Engineer: The target is a putative bacterial pre-16S rRNA nuclease: MSKLLGIDYGQAKCGLALADSDVKTAVPLDVVSLNDLGFQPKADQPLAGRIKDLIESEEIEKIVVGLPLGLDGRETAQTKEVREFIKNLKLKTDIEIVAEDERLTTAQAKRSGHDDAVAAMYILQSYLDKLNKKHKDNQ
The starting design is a 68-residue minibinder: QRYLGSLVMYKGYAVTLVRKKGEIVVKIYRLENNIAIFVLSITDPVKNDKEFYEAKEYYIEEFKKFVN

Backbone model:
């Protein structure tokens, strides 16, 4: 069964979530943290390797990455970091990557607040909810 | 080391199985109204990739029994 991957990107750690392509509910998977590994490679390389392993093993068909815009919709330094992560990931895979605006989707997870895998779940669920709504409207 | 994480959905439930720090971490969720609600977690030691895949197969079967 092919899957969708949700990502809450950070340089020190990254939240991951999955959903089956035919089941429209996202589930938190993991938080990947370089501090737990106890070594100092560039953060993007270990994370990219883990994403590539997951793409292969779970047959990921689409990746949804949260885009942390400022409250007024302007880009911040964090937004630019995420865009660079997406750009670099696109160089390493042909899988479709979608940036999902976090302002509408992650406030609840951040308030409750501290499990990056749950944040990734809400990012992915927001995308899935939009996709389901669009499908119903077209029928 | 290869990253090992998996999701299996079955009859309104989901299980995640992740290798972390020489362990398999198994989490079960109930799926209700497009929300994944945490039910329980199990952690077991696994020494290598082979043991992880054996534990994964075992816990997927136990998960399906639990749900039934």
């Amino acid at each position: 069964m092919s899957k969708l991957l949700g990502i809450d990107y950070g340089q020190a750690k990254c939240g991951l979530a999955l959903a089956d392509s035919d089941v429209k509910t996202a589930v938190p998977l993991d938080v990947v943290s370089l501090n737990d590994l106890g070594f100092q490679p560039k953060a993007d390389q270990p994370l990219a390797g883990r994403i590539k392993d997951l793409i292969e093993s779970e047959e990921i068909e689409k990746i949804v990455v949260g885009l942390p815009l400022g409250l007024d919709g302007r880009e911040t330094a964090q937004t630019k970091e995420v865009r660079e992560f997406i750009k670099n990931l696109k160089l390493k895979t042909d899988i479709e990557i979608v940036a999902e605006d976090e302002r509408l989707t992650t406030a609840q997870a951040k308030r409750s607040g501290h499990d990056d895998a749950v944040a990734a779940m809400y990012i992915l669920q927001s995308y899935l909810d939009k996709l389901n709504k669009k499908h119903k409207d077209n029928q | 080391q290869r990253y090992l994480g998996s999701l299996v959905m079955y009859k309104g439930y989901a299980v995640t199985l992740v290798r972390k720090k020489g362990e398999i971490v198994v989490k079960i969720y109930r799926l209700e109204n497009n929300i994944a609600i945490f039910v329980l977690s199990i952690t077991d030691p696994v020494k290598n990739d082979k043991e992880f895949y054996e534990a994964k197969e075992y816990y997927i079967e136990e998960f399906k029994k639990f749900v039934n």
How does it sit?

Analyst: All structures and binding outcomes here are computed, not measured. The binder's strands cover the target's Val27, Leu29 and Asp30, with its first strand running beside the target's Glu58. Its N-terminal loop reaches the target helix carrying Arg50, Asp53 and Leu54.

Engineer: Do p.Gly22Asp, p.Val25Ile and p.Ile35Met improve binding? Loop residue Gly22 and strand residue Val25 have no steady target contact, and Ile35 grazes the target's Thr25.

Analyst: Yes, predicted binding goes up, and this variant becomes the running best. Met35 still only grazes that threonine and the others stay clear, so contacts don't explain the gain.

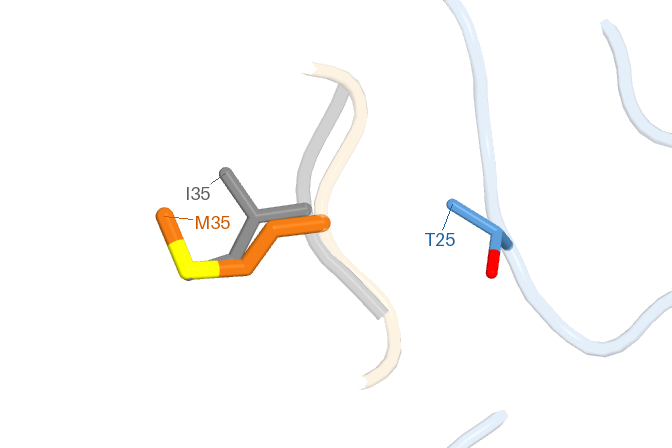
The p.Ile35Met site by target Thr25, with old side chain gray, new orange and target residues blue. The close-ups each come from a single predicted structure, whose polar contacts are dashed; the text counts only contacts that most of the models share.

Engineer: What's the verdict on p.Lys20Tyr? In strand two, Lys20 salt-bridges target Asp30 and hydrogen-bonds to target Val31's backbone.

Analyst: Unfavourable, with weaker predicted binding. Tyr20 hydrogen-bonds to target Asp36 instead, and binder Arg2 gains a salt bridge to target Glu56. Apparently neither replaces lysine's charged grip.

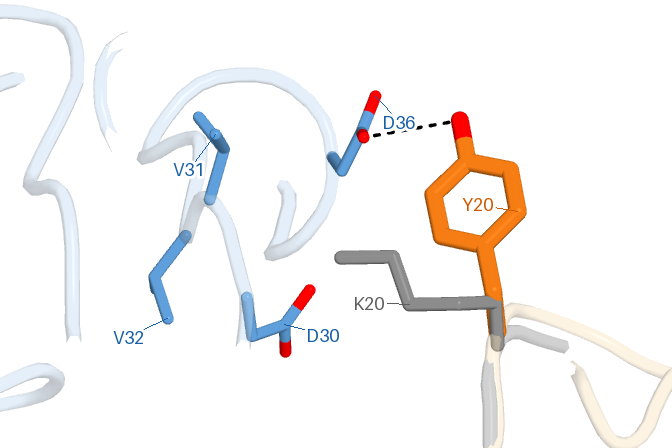
The p.Lys20Tyr site with target Asp30, Val31 and Asp36.

Engineer: Do p.Arg2Lys, p.Tyr3Met and p.Ala36Leu disrupt association? Arg2 rests on target Asp53, and strand four's Ala36 on target Val27. Tyr3 packs against target Asp30, Arg50, Asp53 and Leu54, hydrogen-bonding to Asp30 and, through backbone, Asp53.

Analyst: Yes, modelled association is disrupted. Leu36 keeps its contact, Lys2 only brushes the target, and Met3 finds no steady partner. Losing tyrosine's ring and hydroxyl is a plausible cause, though it isn't isolated.

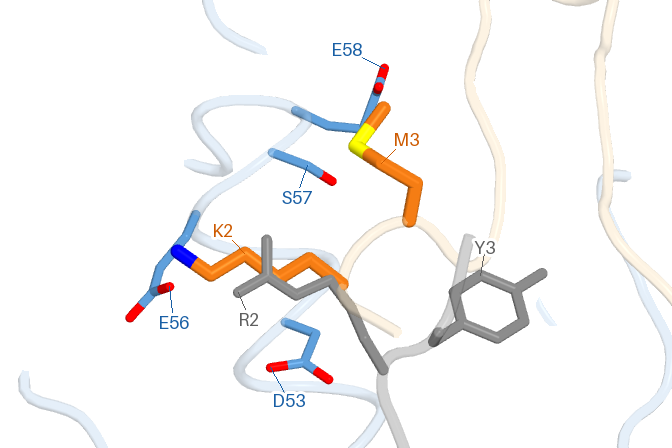
The p.Tyr3Met and p.Arg2Lys sites near target Asp53 and Glu56, with the old binder laid onto the new pose.

Engineer: How does p.Arg2Gln with p.Tyr3Phe and p.Leu7His compare with the running best? Besides those loop contacts, strand one's Leu7 packs against target Lys3, Leu18, Ala19 and Val27, with backbone bonds to Lys3 and Glu58.

Analyst: Its predicted affinity falls far short. Gln2 stays on target Asp53, but Phe3, lacking a hydroxyl, loses target Asp30 and Leu54. His7 keeps the packing and hydrogen-bonds to target Lys3, but loses the Glu58 bond. Its polar ring may suit that greasy patch poorly.

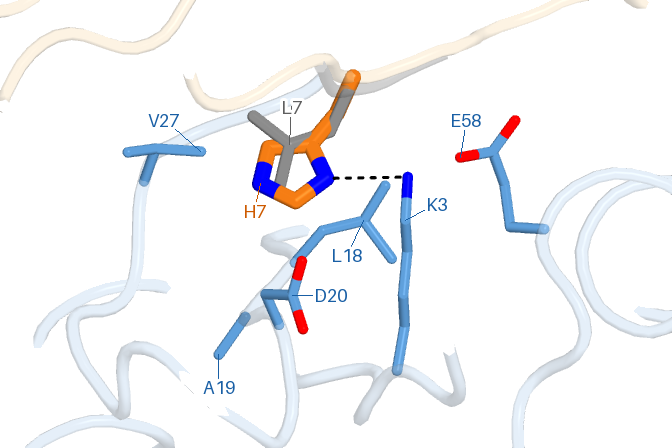
The p.Leu7His site with target Lys3, Leu18, Val27 and Glu58.

Engineer: With p.Tyr3Arg alone, at the residue spanning target Asp30 and the helix, does the binder hold on as well?

Analyst: No, it is predicted to hold far less well. Arg3 merely skims target Glu56, Ser57 and Glu59, and the backbone bond to target Glu58 shifts from binder Leu7 to Ser6. Positive charge seems no substitute for the seated aromatic ring, even near acidic residues.

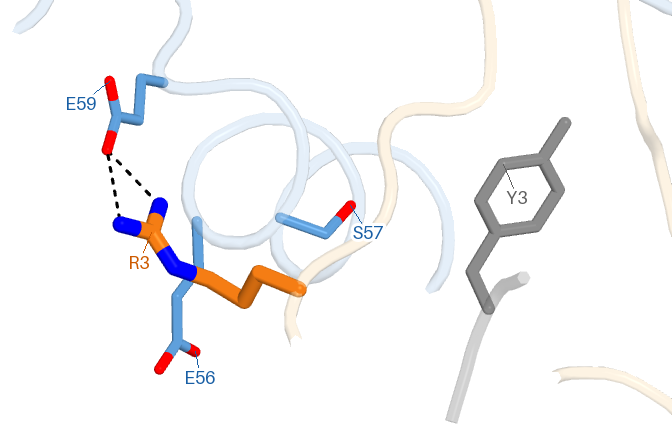
The p.Tyr3Arg site near target Glu56, Ser57 and Glu59, with the old binder laid onto the new pose.

Engineer: Do p.Lys20Phe, p.Tyr29Phe and p.Leu31Arg leave affinity intact? Lys20 pairs with target Asp30. In strand three, Tyr29 covers target Val27 and Pro28, and Leu31 meets target Thr25.

Analyst: No, computed affinity drops sharply. Phe29 keeps its packing and Arg31 adds target Val23, but Phe20 loses steady contact. The missing salt bridge may again contribute.

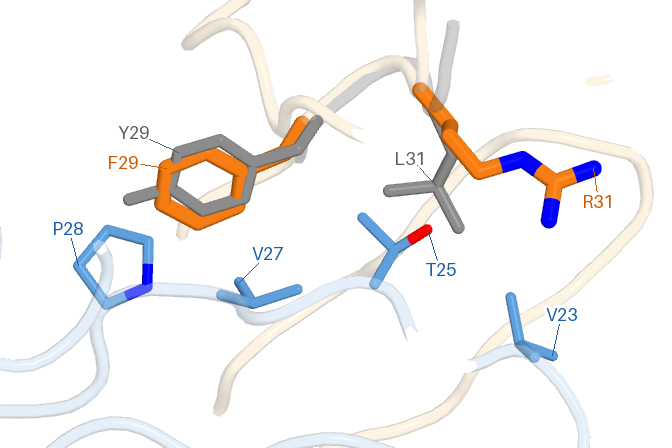
The p.Tyr29Phe and p.Leu31Arg sites with target Val23, Thr25, Val27 and Pro28.

Engineer: Do p.Arg2Ser, p.Leu7Ile and p.Ala36Met help? Arg2 touches target Asp53, while Leu7 and Ala36 both pack against target Val27.

Analyst: No, predicted binding is far worse. The binder cannot be placed reliably, so there are no contacts to explain why.

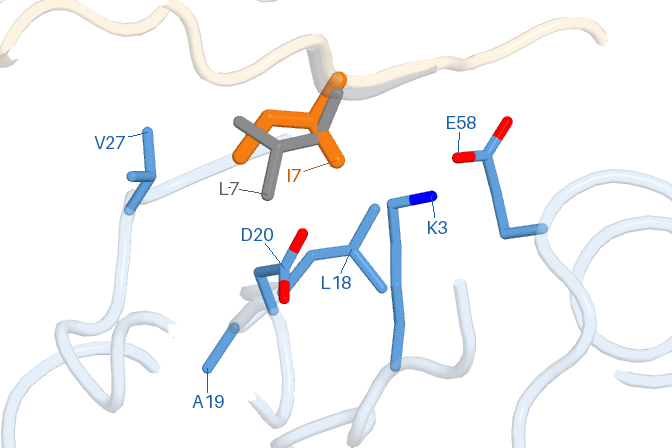
The p.Leu7Ile site with target Lys3, Leu18, Ala19 and Val27.

Engineer: What's the verdict on p.Arg2Leu, p.Tyr3Val and p.Ser6Met? Arg2 and Tyr3 lie against the target helix, and Ser6 hydrogen-bonds to target Glu58.

Analyst: Strongly unfavourable in the prediction. Leu2 hardly reaches target Asp53, Val3 has no steady contact, and Met6 trades its hydrogen bond for packing. Hydrophobic side chains probably serve these polar partners badly.

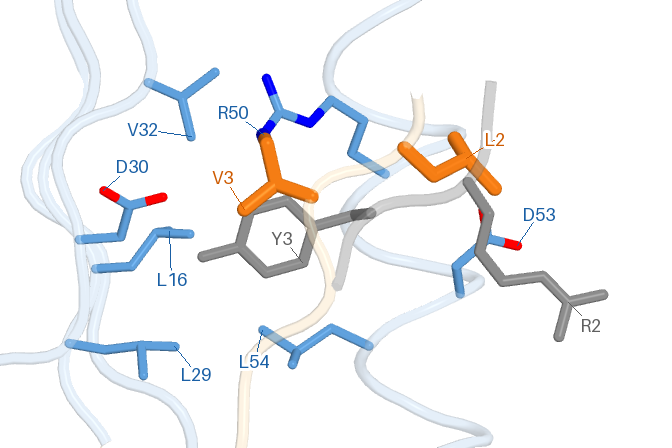
The p.Tyr3Val and p.Arg2Leu sites with target Asp30, Arg50, Asp53 and Leu54.

Engineer: Do p.Ala14Glu, p.Thr16Val and p.Asn34Asp disrupt association? In strand two, Ala14 brushes target Val27 and Thr16 packs against target Leu29. Loop residue Asn34 skims target Lys24, Thr25, Gln125 and Asp129.

Analyst: Yes, severely, by the prediction, and no dependable pose emerges. Acids beside the target's Val27 and Asp129 could be costly, but that is conjecture.

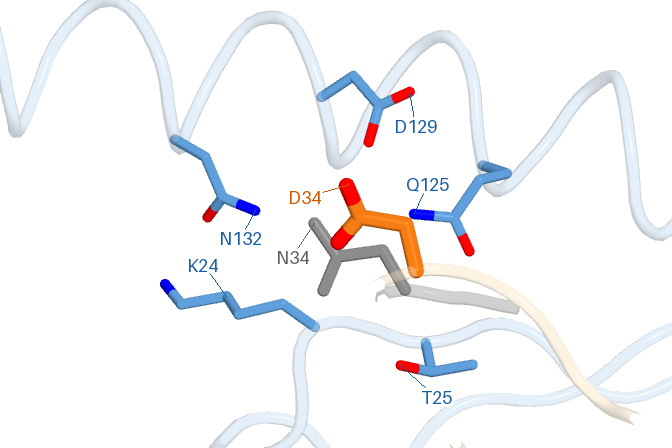
The p.Asn34Asp site near target Lys24, Thr25 and Asp129, with the variant laid onto the earlier design's pose.

Engineer: How does p.Gly5Ala compare? In strand one, Gly5 only grazes target Leu29, Leu54, Ser57 and Glu58.

Analyst: It outperforms the running best in predicted affinity and replaces it. Ala5 packs against target Leu29, and binder Tyr3 picks up target Leu16. The methyl probably fills a small hydrophobic gap and may steady the strand.

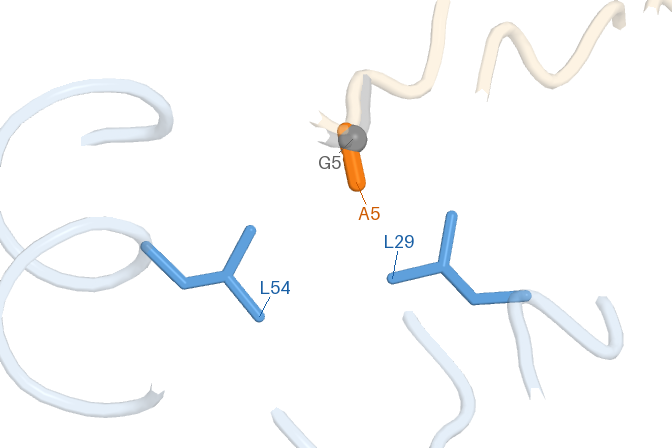
The p.Gly5Ala site with target Leu29 and Leu54.

Engineer: Does the binder hold on as well with p.Arg2Gln, p.Leu31Met and p.Asn34Thr? Arg2 rests on target Asp53, while Leu31 and Asn34 lightly touch the loop around target Thr25.

Analyst: No, its modelled hold is weaker. Gln2 keeps its contact, Met31 packs against target Val23 and Thr25, and Thr34 stays peripheral. The contacts offer no clear cause.

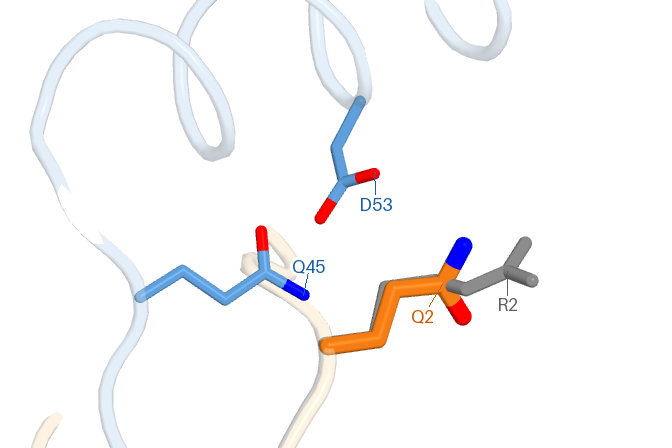
The p.Arg2Gln site with target Gln45 and Asp53.

Engineer: Do p.Ala5Glu, p.Leu7Phe and p.Lys20Arg leave affinity intact? Ala5 meets target Leu29, Leu7 the patch around target Leu18, and Lys20 target Asp30.

Analyst: No, predicted affinity plunges, with no trustworthy pose. Burying an acid or crowding that patch might be responsible.

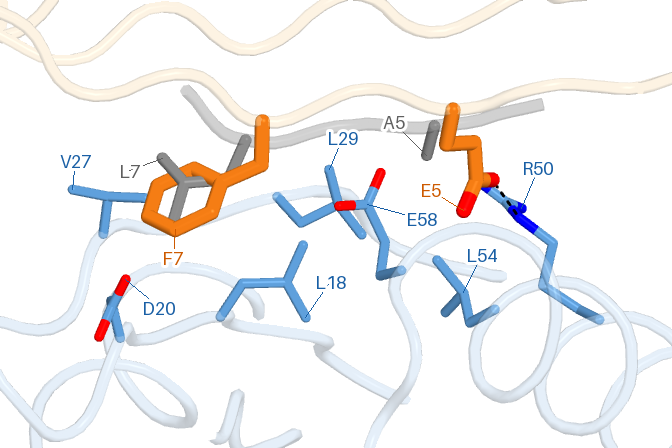
The p.Leu7Phe and p.Ala5Glu sites with target Leu18, Val27, Leu29 and Leu54.

Engineer: Do p.Met9Val, p.Leu40Lys and p.Val67Ala help? Met9 packs against target Asp20 and Val23. Leu40 in strand four and Val67 in the helix have no steady target contact.

Analyst: Yes, predicted binding rises, and all three join the running best. Val9 keeps the same partners and the others remain off the interface, so the reason is unclear.

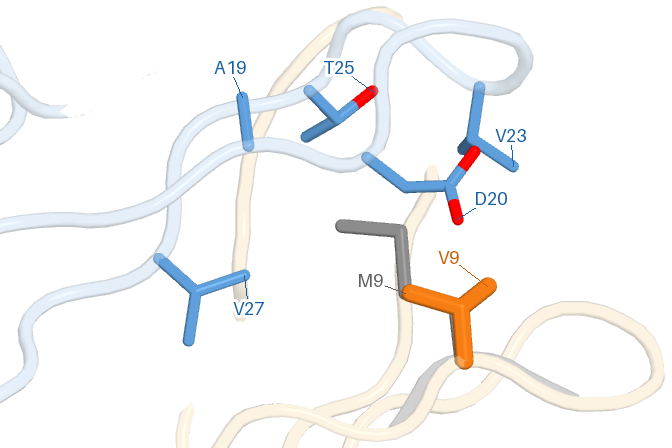
The p.Met9Val site with target Asp20 and Val23.

Engineer: What's the verdict on p.Leu7Ile, p.Val18Ser and p.Lys20Arg? Leu7 bonds to target Lys3 and Glu58, Val18 covers target Leu29 and Asp30, and Lys20 pairs with that aspartate.

Analyst: Unfavourable, with much weaker predicted binding. Ile7 loses both backbone bonds and target Ala19, while Ser18 and Arg20 lose steady contact. Binder Arg2 and Tyr3 also rearrange, so the damage looks distributed.

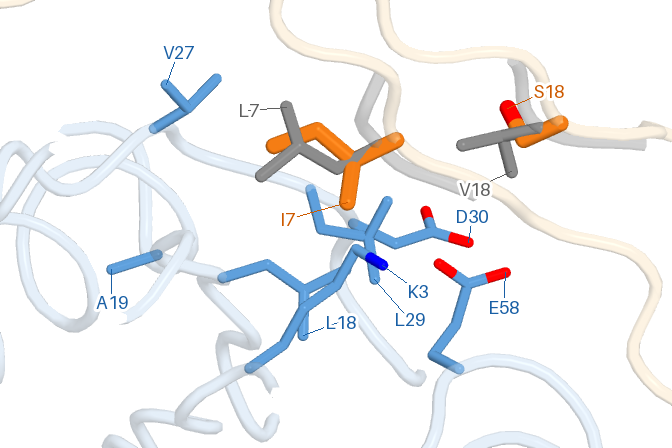
The p.Leu7Ile and p.Val18Ser sites with target Leu18, Val27, Leu29 and Asp30.

Engineer: Does p.Arg2Lys alone disrupt association? Arg2 now packs against target Asp53 and salt-bridges it and Glu56.

Analyst: No, predicted association is essentially unaffected, and Arg2 stays. Lys2 keeps the packing without the bridges, and binder Met35 gains target Tyr122. Those bridges seem dispensable, at least while the charge remains.

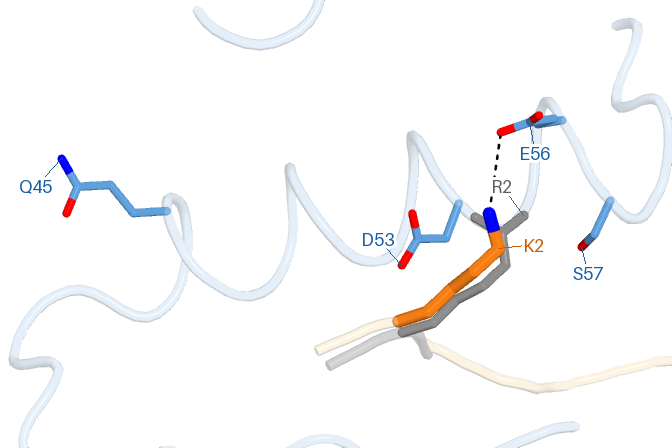
The p.Arg2Lys site with target Asp53 and Glu56.

Engineer: How does p.Arg2Leu with p.Ala5Val and p.Lys20Arg compare? The originals engage target Asp53 and Glu56, Leu29, and Asp30 and Val31, respectively.

Analyst: It falls short in predicted affinity. Leu2 loses the bridges, Val5 adds target Leu54, and Arg20 bridges target Asp30 but misses Val31. Binder Ser6 and Leu7 each lose a hydrogen bond, perhaps because valine nudges their strand.

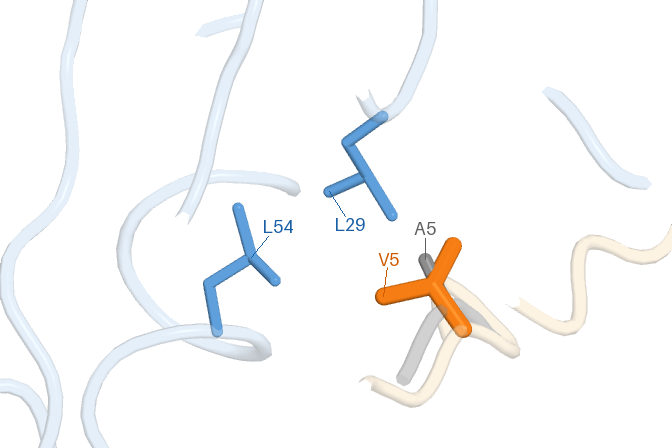
The p.Ala5Val site with target Leu29 and Leu54.

Engineer: Does the binder hold on as well with p.Gln1Glu, p.Arg2Tyr and p.Ala5Tyr? Gln1 grazes target Asp53, Arg2 bridges it, and Ala5 touches target Leu29.

Analyst: No, the computed hold is far weaker. Glu1 and Tyr2 lack steady contacts. Tyr5 packs widely and hydrogen-bonds to target Asp30 and Arg50, but binder Tyr3 loses its hydrogen bonds. The two rings appear to compete for one site.

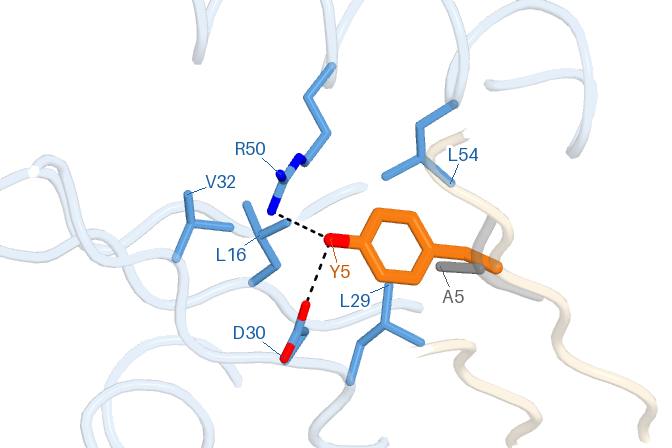
The p.Ala5Tyr site with target Leu16, Leu29, Asp30 and Arg50.

Engineer: Does p.Met35Ser leave affinity intact? Met35 just brushes target Thr25.

Analyst: Yes, predicted affinity is about the same, and Met35 stays. Ser35 makes the same slight contact, so size seems unimportant here.

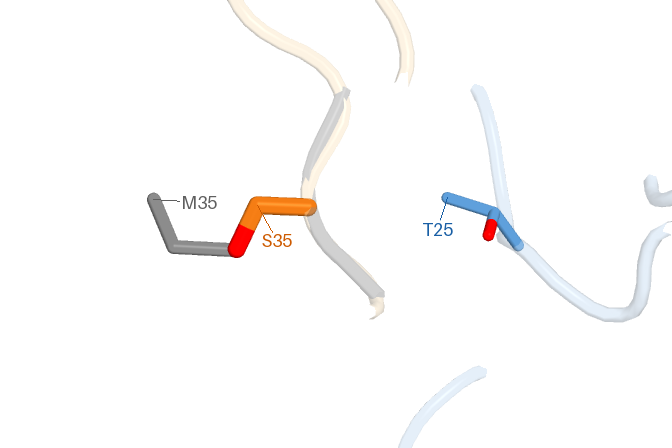
The p.Met35Ser site with target Thr25.

Engineer: Which design is best overall?

Analyst: The one carrying p.Gly5Ala, p.Met9Val, p.Gly22Asp, p.Val25Ile, p.Ile35Met, p.Leu40Lys and p.Val67Ala. It has a confidently modelled interface and is predicted to bind far better than the start: QRYLASLVVYKGYAVTLVRKKDEIIVKIYRLENNMAIFVKSITDPVKNDKEFYEAKEYYIEEFKKFAN

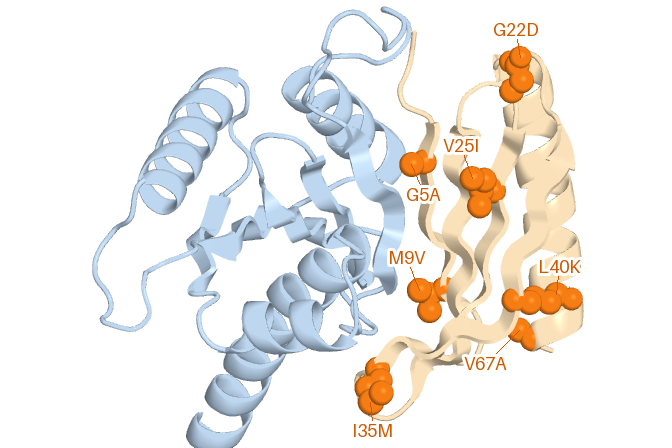
The final complex, target pale blue and binder pale orange, with side chains changed from the start as orange spheres.

Engineer: What does this target want from a binder?

Analyst: The predictions favor Tyr3, with its ring against the target helix and its hydroxyl on target Asp30, and Lys20 pairing with that same aspartate. They favor small, hydrophobic Ala5 against target Leu29. Leu7 on the patch around target Leu18, and Ser6, Val18 and Tyr29 nearby, also look worth keeping, though none is changed alone. Binder position 2 accepts arginine or lysine, and position 35 methionine or serine. The predictions argue against replacing Tyr3 or putting an aromatic at position 20 and, less certainly, against bulk or charge at position 5 and substitutes for Leu7.